Student: An aspartate in a target loop sits among serine, arginine and asparagine side chains from this antibody's heavy chain. The target is a SPOR domain-containing protein from Cellvibrionaceae.

Target: MQATIVYGFDSAQVASRFLNRVRASDFRGVKASFRQGGTQVRIVYPLAELDGYDSTCADLDELASALDGIEISHQ

Starting antibody Fv: VH: EVQLVESGGGLVQPGGSLRLSCAASGYSITQGSTNWVRQAPGKGLEWVGRINLLAETEQYSGKFKGRFTISADTSKNTAYLQMNSLRAEDTAVYYCARREYINRYNTFVWGQGTLVTVSS VL: DIQMTQSPSSLSASVGDRVTITCRSSQSLSAGDGINYLEWYQQKPGKAPKLLIYKASNLGSGVPSRFSGSGSGTDFTLTISSLQPEDFATYYCFQGLKTPYTFGQGTKVEIK

The predicted pose of the binder on its target:
């Protein structure tokens, strides 16, 4: 089962900093790509099926929030 | 416990300059943004700008035409608002605030404010 | 820039009254998945603003349940179901979607 989050940032440079930090982190099975001229980052990641808590989303949200990012979508 | 304490307010003549400080504790200013918001006497809240040391960005309201600059000293965990070419309409209480992450969303945590009075 | 317009600018009410304050944004505050980047703040004279509501409808920590928020897109409402003496204050809506961040002009709630 996979989830998709899109985050928006102030600029392509900030979006790139976010992507680089995601890639440097211990997230498992995460795939990331740029959107909207490079100011958005799309993250696709696997969901654990045990208890419905999405710890990967919580960690990604905290990182994006620290960079003044906003959640554009979450599927 | 997150706290922000503003200082450096006071009386200044038109055309003068003043630097406000925002001393942060309970978190590192390198881990997110510090915002400045002002409120003229009897008026509403107005966002001035922010600095984000993690993103390496500065954003300002265009209203101030480059007269205000936000900076930080990470060794003191302190942000600053440098205000130049001050005008009477810049008289306000100046708050610093951070966007704190709660329940997958950011909200403001505010300092107590410092009063700047621009008068002859 | 996103403009935020509150109504009314002031109101007088008695303890126990239901109070409704509206906020309209010039652009949608929804980021495409139904999350609204709209907050409500309470401010008393001489004090910093205090968070009441975030995401248009979520209660801030320690905020009494008589406060509620509703709305989406461009139209939002703050409701106080039974006004208490400590609720006489000025209330601001705020958009956190795009810089420059903007506040509504405020609504002063006064005792009748």
């Amino acid at each position: 089962m996979q989830a998709t989050i899109v985050y928006g940032f102030d600029s392509a440079q900030v979006a790139s900093r976010f992507l680089n930090r995601v890639r440097a982190s211990d997230f498992r099975g995460v795939k990331a790509s740029f959107r909207q001229g490079g100011t958005q980052v799309r993250i696709v990641y696997p969901l654990a099926e045990l208890d419905g808590y999405d710890s990967t989303c919580a960690d990604l949200d905290e990182l994006a929030s620290a960079l003044d990012g906003i959640e554009i979508s979450h599927q | 416990e997150v706290q922000l304490v503003e200082s450096g307010g006071g009386l200044v003549q038109p055309g003068g300059s003043l630097r406000l400080s925002c001393a942060a504790s309970g978190y590192s200013i390198t881990q997110g943004s510090t915002n400045w918001v002002r409120q003229a006497p009897g008026k509403g809240l107005e966002w001035v700008g922010r600095i984000n040391l993690l993103a390496e960005t500065e954003q300002y309201s265009g209203k101030f035409k480059g007269r205000f600059t936000i900076s930080a000293d990470t060794s003191k965990n302190t942000a600053y608002l440098q205000m130049n070419s001050l005008r009477a309409e810049d008289t306000a209480v100046y708050y610093c605030a951070r966007r704190e992450y709660i329940n997958r969303y950011n909200t403001f945590v505010w300092g107590q404010g410092t009063l700047v009075t621009v008068s002859s | 820039d996103i403009q935020m317009t509150q109504s009314p600018s002031s109101l007088s009410a008695s303890v126990g009254d239901r109070v409704t304050i509206t906020c309209r944004s010039s652009q949608s505050l929804s980021a495409g998945d139904g999350i609204n980047y709209l907050e409500w703040y309470q401010q008393k004279p001489g004090k910093a603003p205090k968070l009441l509501i975030y995401k248009a409808s979520n209660l801030g920590s320690g905020v009494p349940s008589r406060f509620s928020g509703s709305g989406s897109g461009t139209d939002f409402t703050l409701t106080i179901s039974s006004l208490q003496p400590e609720d006489f204050a000025t209330y601001y809506c705020f958009q956190g979607l795009k810089t420059p961040y903007t506040f509504g002009q405020g609504t002063k709630v006064e005792i009748k």

How do they meet?

Tutor: Numbering each chain sequentially, that aspartate is D68, held by heavy-chain S33, R50 and N52. Heavy-chain CDR-H3 reaches the target helix bearing D61 and S65, while light-chain CDR-L1 follows the strand containing I70, E71 and I72. All structures and binding effects here are computed, not measured.

Student: What does light-chain A31V do?

Tutor: Computed binding goes up. Alanine only grazes the target's E71 and I72, whereas valine rests against I72, probably burying more hydrophobic surface. This becomes the parent, the design to beat.

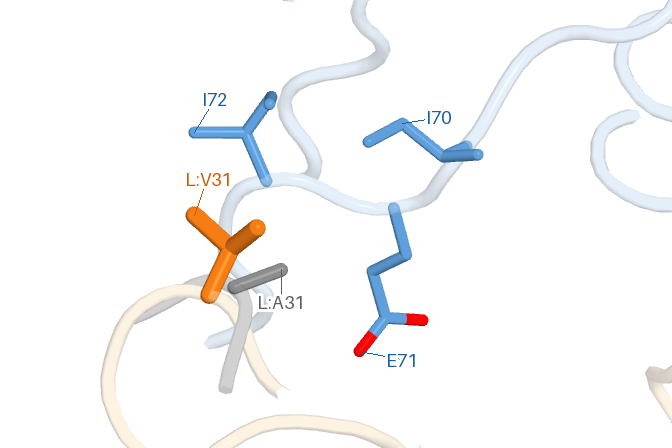
Light-chain A31V beside target I70, E71 and I72, with the old side chain gray, the new orange and the target blue. In every panel, a dashed line is a polar contact in that particular model; the description keeps to bonds found in a majority of the models.

Student: And heavy-chain S33R+T57I with light-chain L97F?

Tutor: Computed binding goes down sharply, and the parent stays. No reliable complex emerges. Arginine may crowd the spot where serine hydrogen-bonds to target D68, but the replacements cannot be separated.

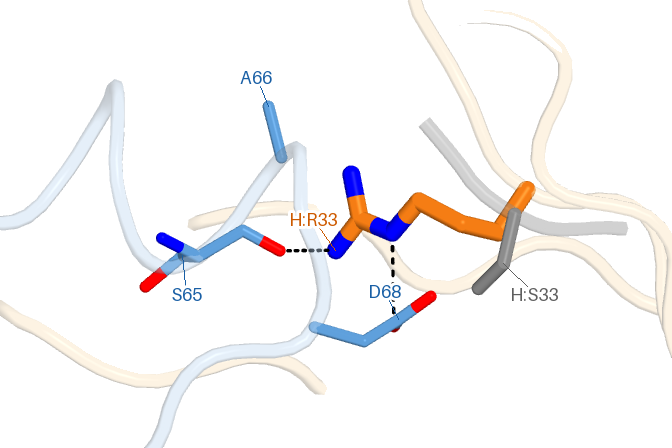
Heavy-chain S33R with target S65, A66 and D68.

Student: What about heavy-chain S33A+T57I with light-chain Y37F?

Tutor: This is expected to reduce affinity greatly, so it is dropped. Removing the serine and tyrosine hydroxyls forfeits hydrogen bonds to target D68 and the E71 backbone, while the isoleucine makes only glancing contact.

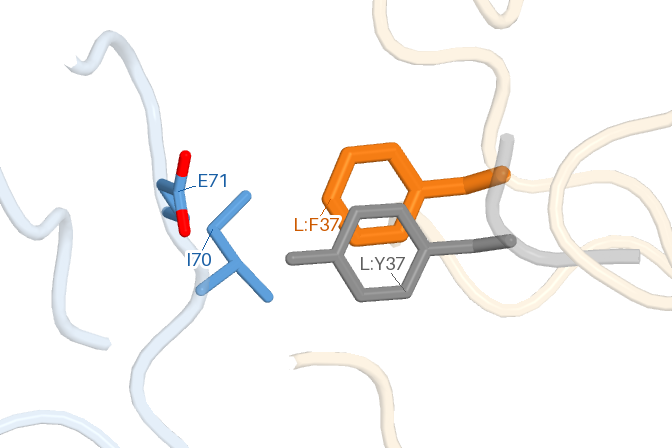
Light-chain Y37F with target I70 and E71.

Student: Next, heavy-chain G32M+N52K+A55Y with light-chain V31N?

Tutor: Computed binding goes down steeply, and the parent remains. The docking is uncertain. Larger side chains may not fit where heavy-chain N52 bonds to target A66 and D68, or where heavy-chain A55 nestles against target V14 and L67.

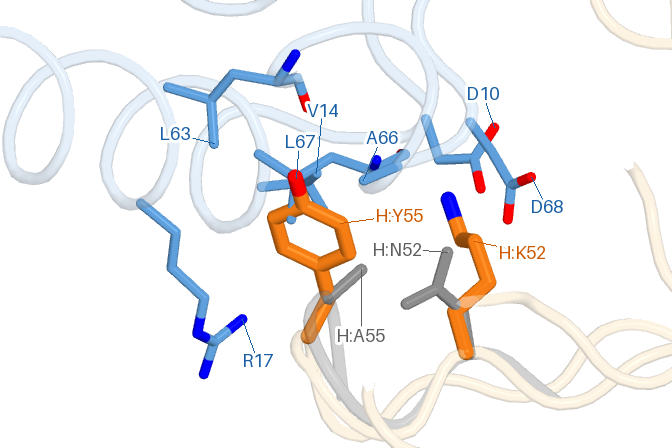
Heavy-chain A55Y+N52K, laid onto the parent's pose, near target V14, R17, A66, L67 and D68.

Student: How does heavy-chain Q31F+R50S with light-chain I35P+Y37N fare?

Tutor: It is expected to enhance affinity and becomes the parent. Phenylalanine lies against target A66, whose backbone now bonds to that of heavy-chain G32, and proline keeps contact with target E71. These gains may outweigh losing the arginine's salt bridges to target D10 and D68 and the tyrosine's bond to E71, though no single replacement can take the credit.

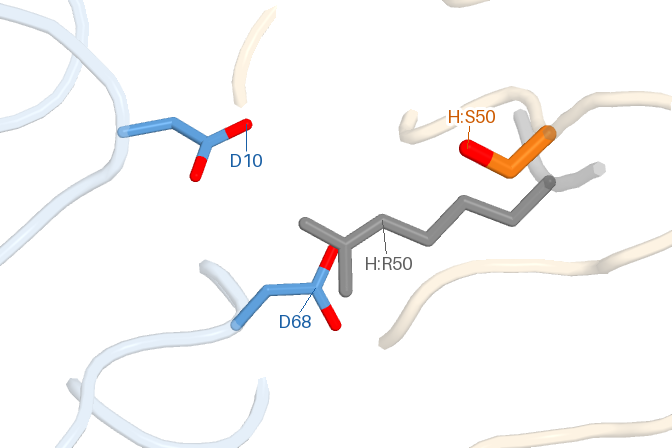
Heavy-chain R50S with target D10 and D68.

Student: Suppose we take heavy-chain N106L with light-chain D33N+L97I?

Tutor: Computed binding goes down a long way, and we keep the parent. The heavy-chain leucine leans on target D68 and I70 but cannot reproduce asparagine's hydrogen bonds to S65. CDR-L1 also loses its backbone bonding to target I72.

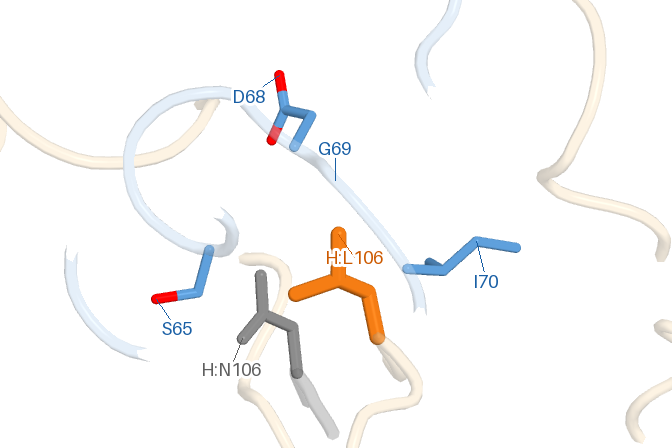
Heavy-chain N106L with target S65, D68, G69 and I70.

Student: And heavy-chain R104K with light-chain N37D+Y101W?

Tutor: The set is expected to reduce affinity substantially and is discarded. Arginine's broad charged tip spans target D61 and E71 and bonds to H74; lysine salt-bridges only D61. Heavy-chain N106 also releases target S65, and the new aspartate may sit poorly near this acidic surface.

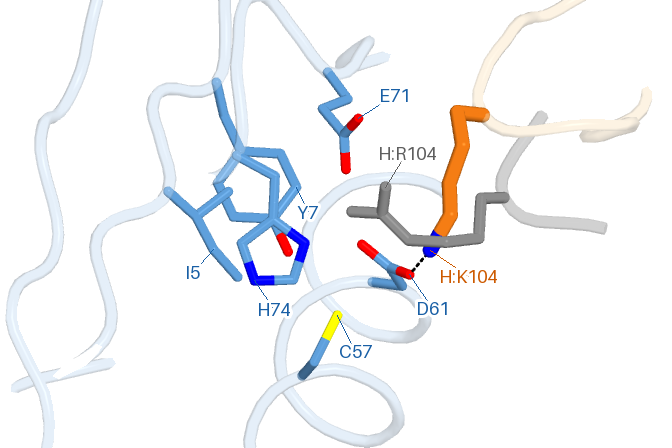
Heavy-chain R104K with target C57, D61, E71 and H74.

Student: What follows from heavy-chain G32A+Y101W with light-chain D33Y+Y101R?

Tutor: Computed binding is about level, so the parent stands. Tryptophan preserves the tyrosine's contacts with target D61 and S65. The light-chain arginine gains a salt bridge to target D10, perhaps offsetting lost backbone bonds to A66 and I72.

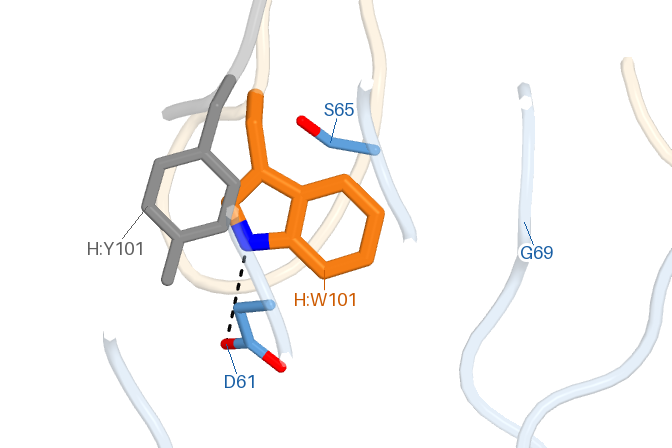
Heavy-chain Y101W with target D61, S65 and G69.

Student: Now heavy-chain S50R+Y101L with light-chain P35I?

Tutor: Computed binding goes up, giving a new parent. The restored arginine again bridges target D10 and D68, a plausible source of the gain. Leucine gives up a hydrogen bond to target D61 but lies along D61, E62 and S65, and isoleucine retains the contact with E71.

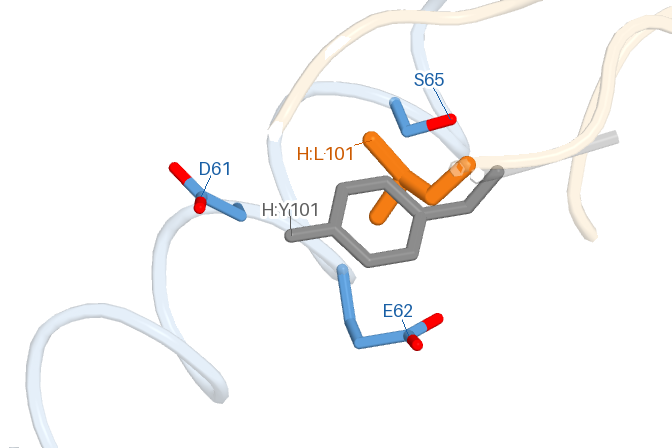
Heavy-chain Y101L with target D61, E62 and S65.

Student: What of heavy-chain N52G with light-chain D33E+I35F?

Tutor: This step is expected to reduce affinity and is not kept. Glycine lacks the amide that links target D68 and the A66 backbone, and phenylalanine makes less contact with target E71 than isoleucine does.

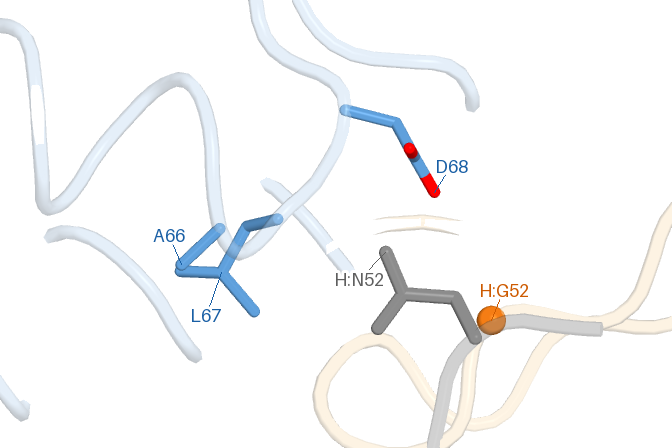
Heavy-chain N52G with target A66, L67 and D68.

Student: And light-chain V31F+D33I+L97I?

Tutor: Computed binding hardly moves, leaving the parent in place. Phenylalanine covers target I70 as well as I72, and light-chain I97 also meets I70, while light-chain I33 finds no lasting partner. The added hydrophobic contact brings no evident net benefit.

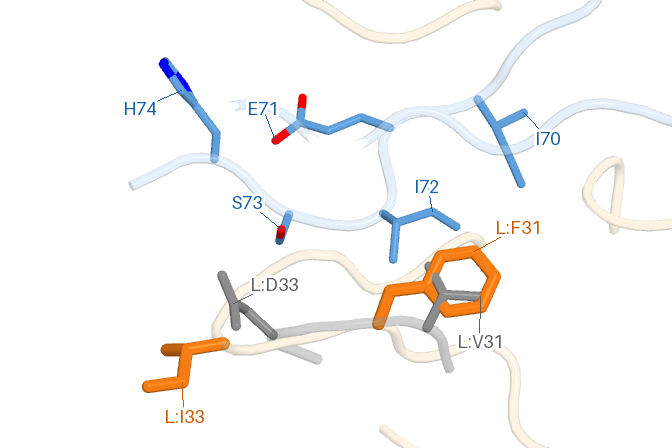
Light-chain V31F+D33I with target I70, E71, I72, S73 and H74.

Student: How about heavy-chain F31Y+S33T+T57S with light-chain D33W?

Tutor: Computed binding goes down heavily, so the parent holds. Without a trustworthy complex, contacts cannot explain it. Threonine's extra methyl might disturb the bond to target D68, but that is conjecture.

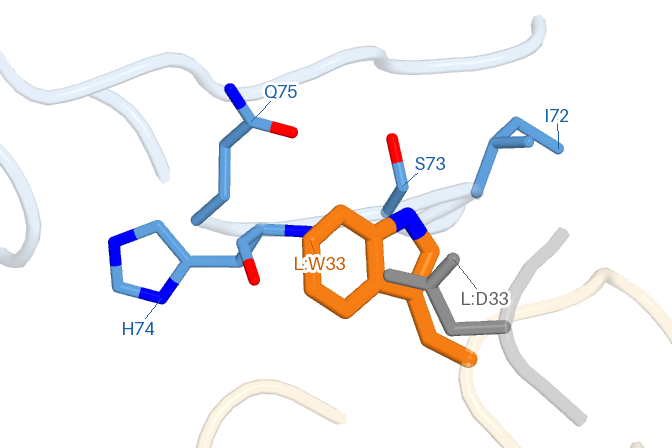
Light-chain D33W, laid onto the parent's pose, near target I72, S73, H74 and Q75.

Student: What does heavy-chain L101P do alone?

Tutor: It is expected to reduce affinity, and leucine stays. Proline keeps target S65 but loses D61 and E62, suggesting that this position needs reach along the helix. Its ring may also constrain the loop.

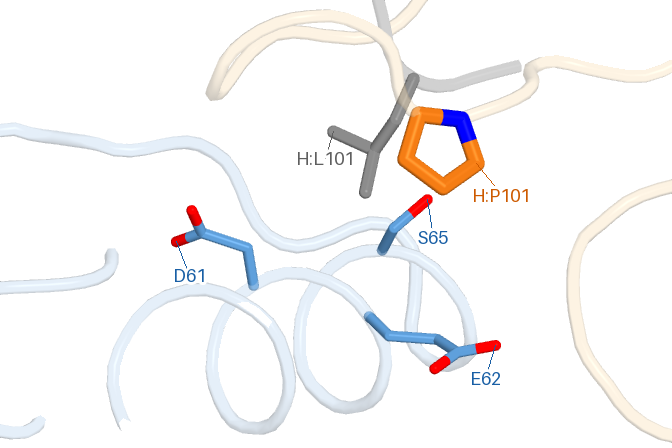
Heavy-chain L101P with target D61, E62 and S65.

Student: And heavy-chain R50H+L101I+R104M?

Tutor: Computed binding goes down markedly, and the set is left behind. Histidine only brushes target D10 and D68, neutral methionine cannot salt-bridge D61 or E71, and isoleucine misses E62. Losing positive charge against these acids is the likeliest cause.

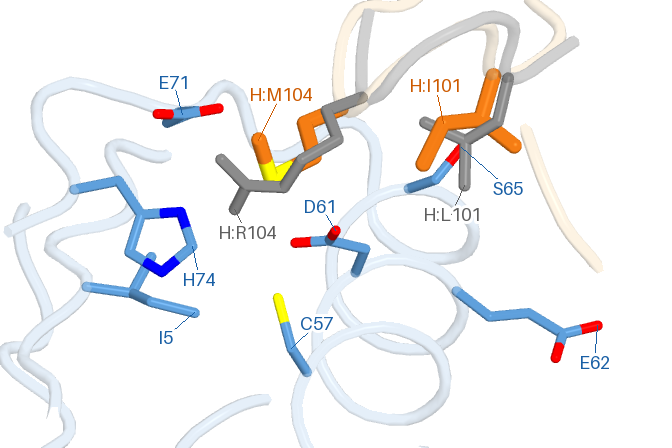
Heavy-chain R104M+L101I with target C57, D61, E62, S65, E71 and H74.

Student: What happens with heavy-chain F31V?

Tutor: Computed binding is essentially unchanged, and phenylalanine remains. Valine also rests on target A66, so this small hydrophobic patch apparently needs no aromatic ring.

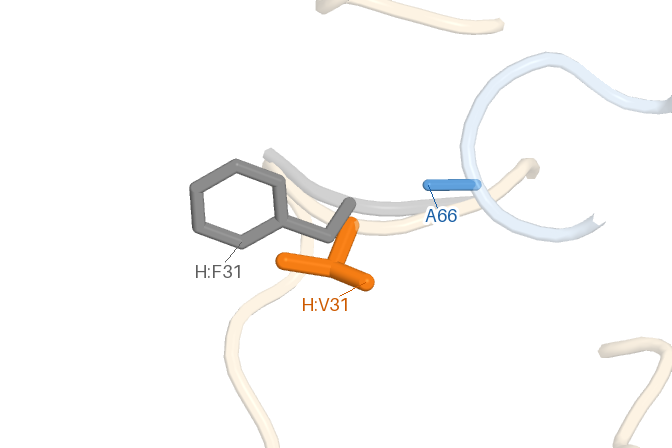
Heavy-chain F31V with target A66.

Student: And heavy-chain E56T?

Tutor: Little change in affinity is expected, so glutamate stays. Its salt bridge to target R17 becomes a hydrogen bond from threonine, suggesting that a neutral polar partner suffices.

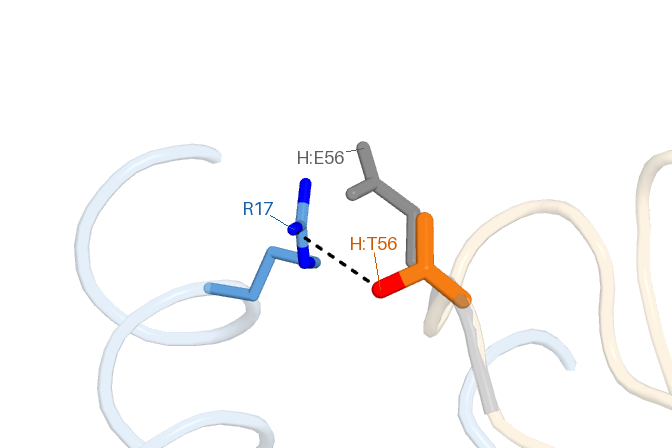
Heavy-chain E56T with target R17.

Student: What about heavy-chain S33G with light-chain G32L+I35G?

Tutor: Computed binding holds roughly steady, and the parent is retained. The heavy-chain glycine bonds to target D68 through its backbone, seemingly standing in for serine's hydroxyl. Leucine's new contact with target I72 and S73 may compensate for the one lost at E71.

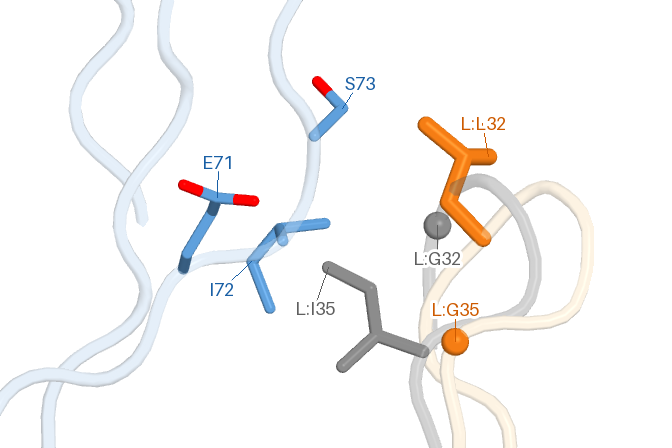
Light-chain G32L+I35G with target E71, I72 and S73.

Student: And heavy-chain N52K with light-chain V31N+G32D?

Tutor: This is expected to reduce affinity severely and is set aside. No dependable binding mode appears. The earlier step containing both N52K and V31N behaves likewise, so either could be responsible: lysine may not fit beside target D68, and asparagine may suit I72 poorly.

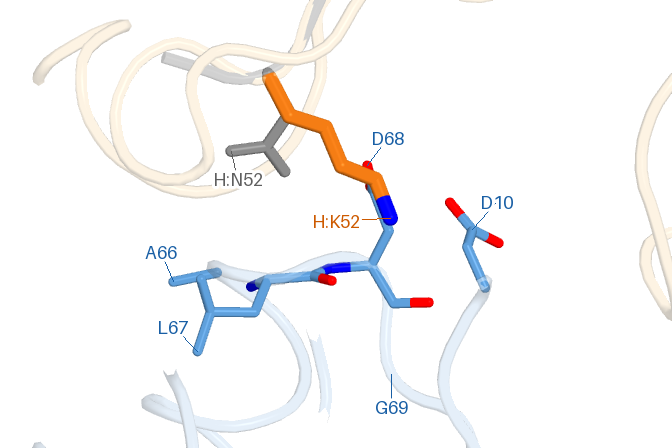
Heavy-chain N52K, laid onto the parent's pose, near target D10, A66, L67, D68 and G69.

Student: Which design comes out best overall?

Tutor: The one carrying heavy-chain Q31F+Y101L and light-chain A31V+Y37N. Its computed binding is far above the start's, with a confidently modelled interface.

Final antibody Fv: VH: EVQLVESGGGLVQPGGSLRLSCAASGYSITFGSTNWVRQAPGKGLEWVGRINLLAETEQYSGKFKGRFTISADTSKNTAYLQMNSLRAEDTAVYYCARRELINRYNTFVWGQGTLVTVSS VL: DIQMTQSPSSLSASVGDRVTITCRSSQSLSVGDGINNLEWYQQKPGKAPKLLIYKASNLGSGVPSRFSGSGSGTDFTLTISSLQPEDFATYYCFQGLKTPYTFGQGTKVEIK

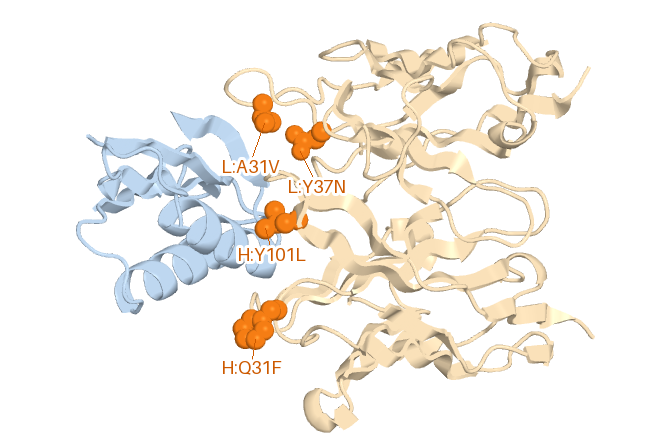
The whole final complex, with the target pale blue, the antibody pale orange and side chains differing from the start as orange spheres.

Student: So what does this target want from a binder?

Tutor: The predictions favor arginines facing its acidic patches: heavy-chain R104 at target D61 and E71, and heavy-chain R50 at D10 and D68, although one improved design does without R50. They favor compact hydrogen-bonding residues too, with heavy-chain S33 and N52 at target D68 and heavy-chain N106 at S65.

Around that polar core, they favor hydrophobic side chains: light-chain V31 on target I72, phenylalanine or valine at heavy-chain 31 on target A66, and heavy-chain L101 along the helix. Heavy-chain L54 and A55 cover target A66, L67 and V14 between them, while heavy-chain 56 accepts glutamate or threonine opposite target R17.

They argue against proline at heavy-chain 101. Less certainly, since those replacements come in groups, they also disfavor crowding target D68 or giving up heavy-chain N52, R104 or N106.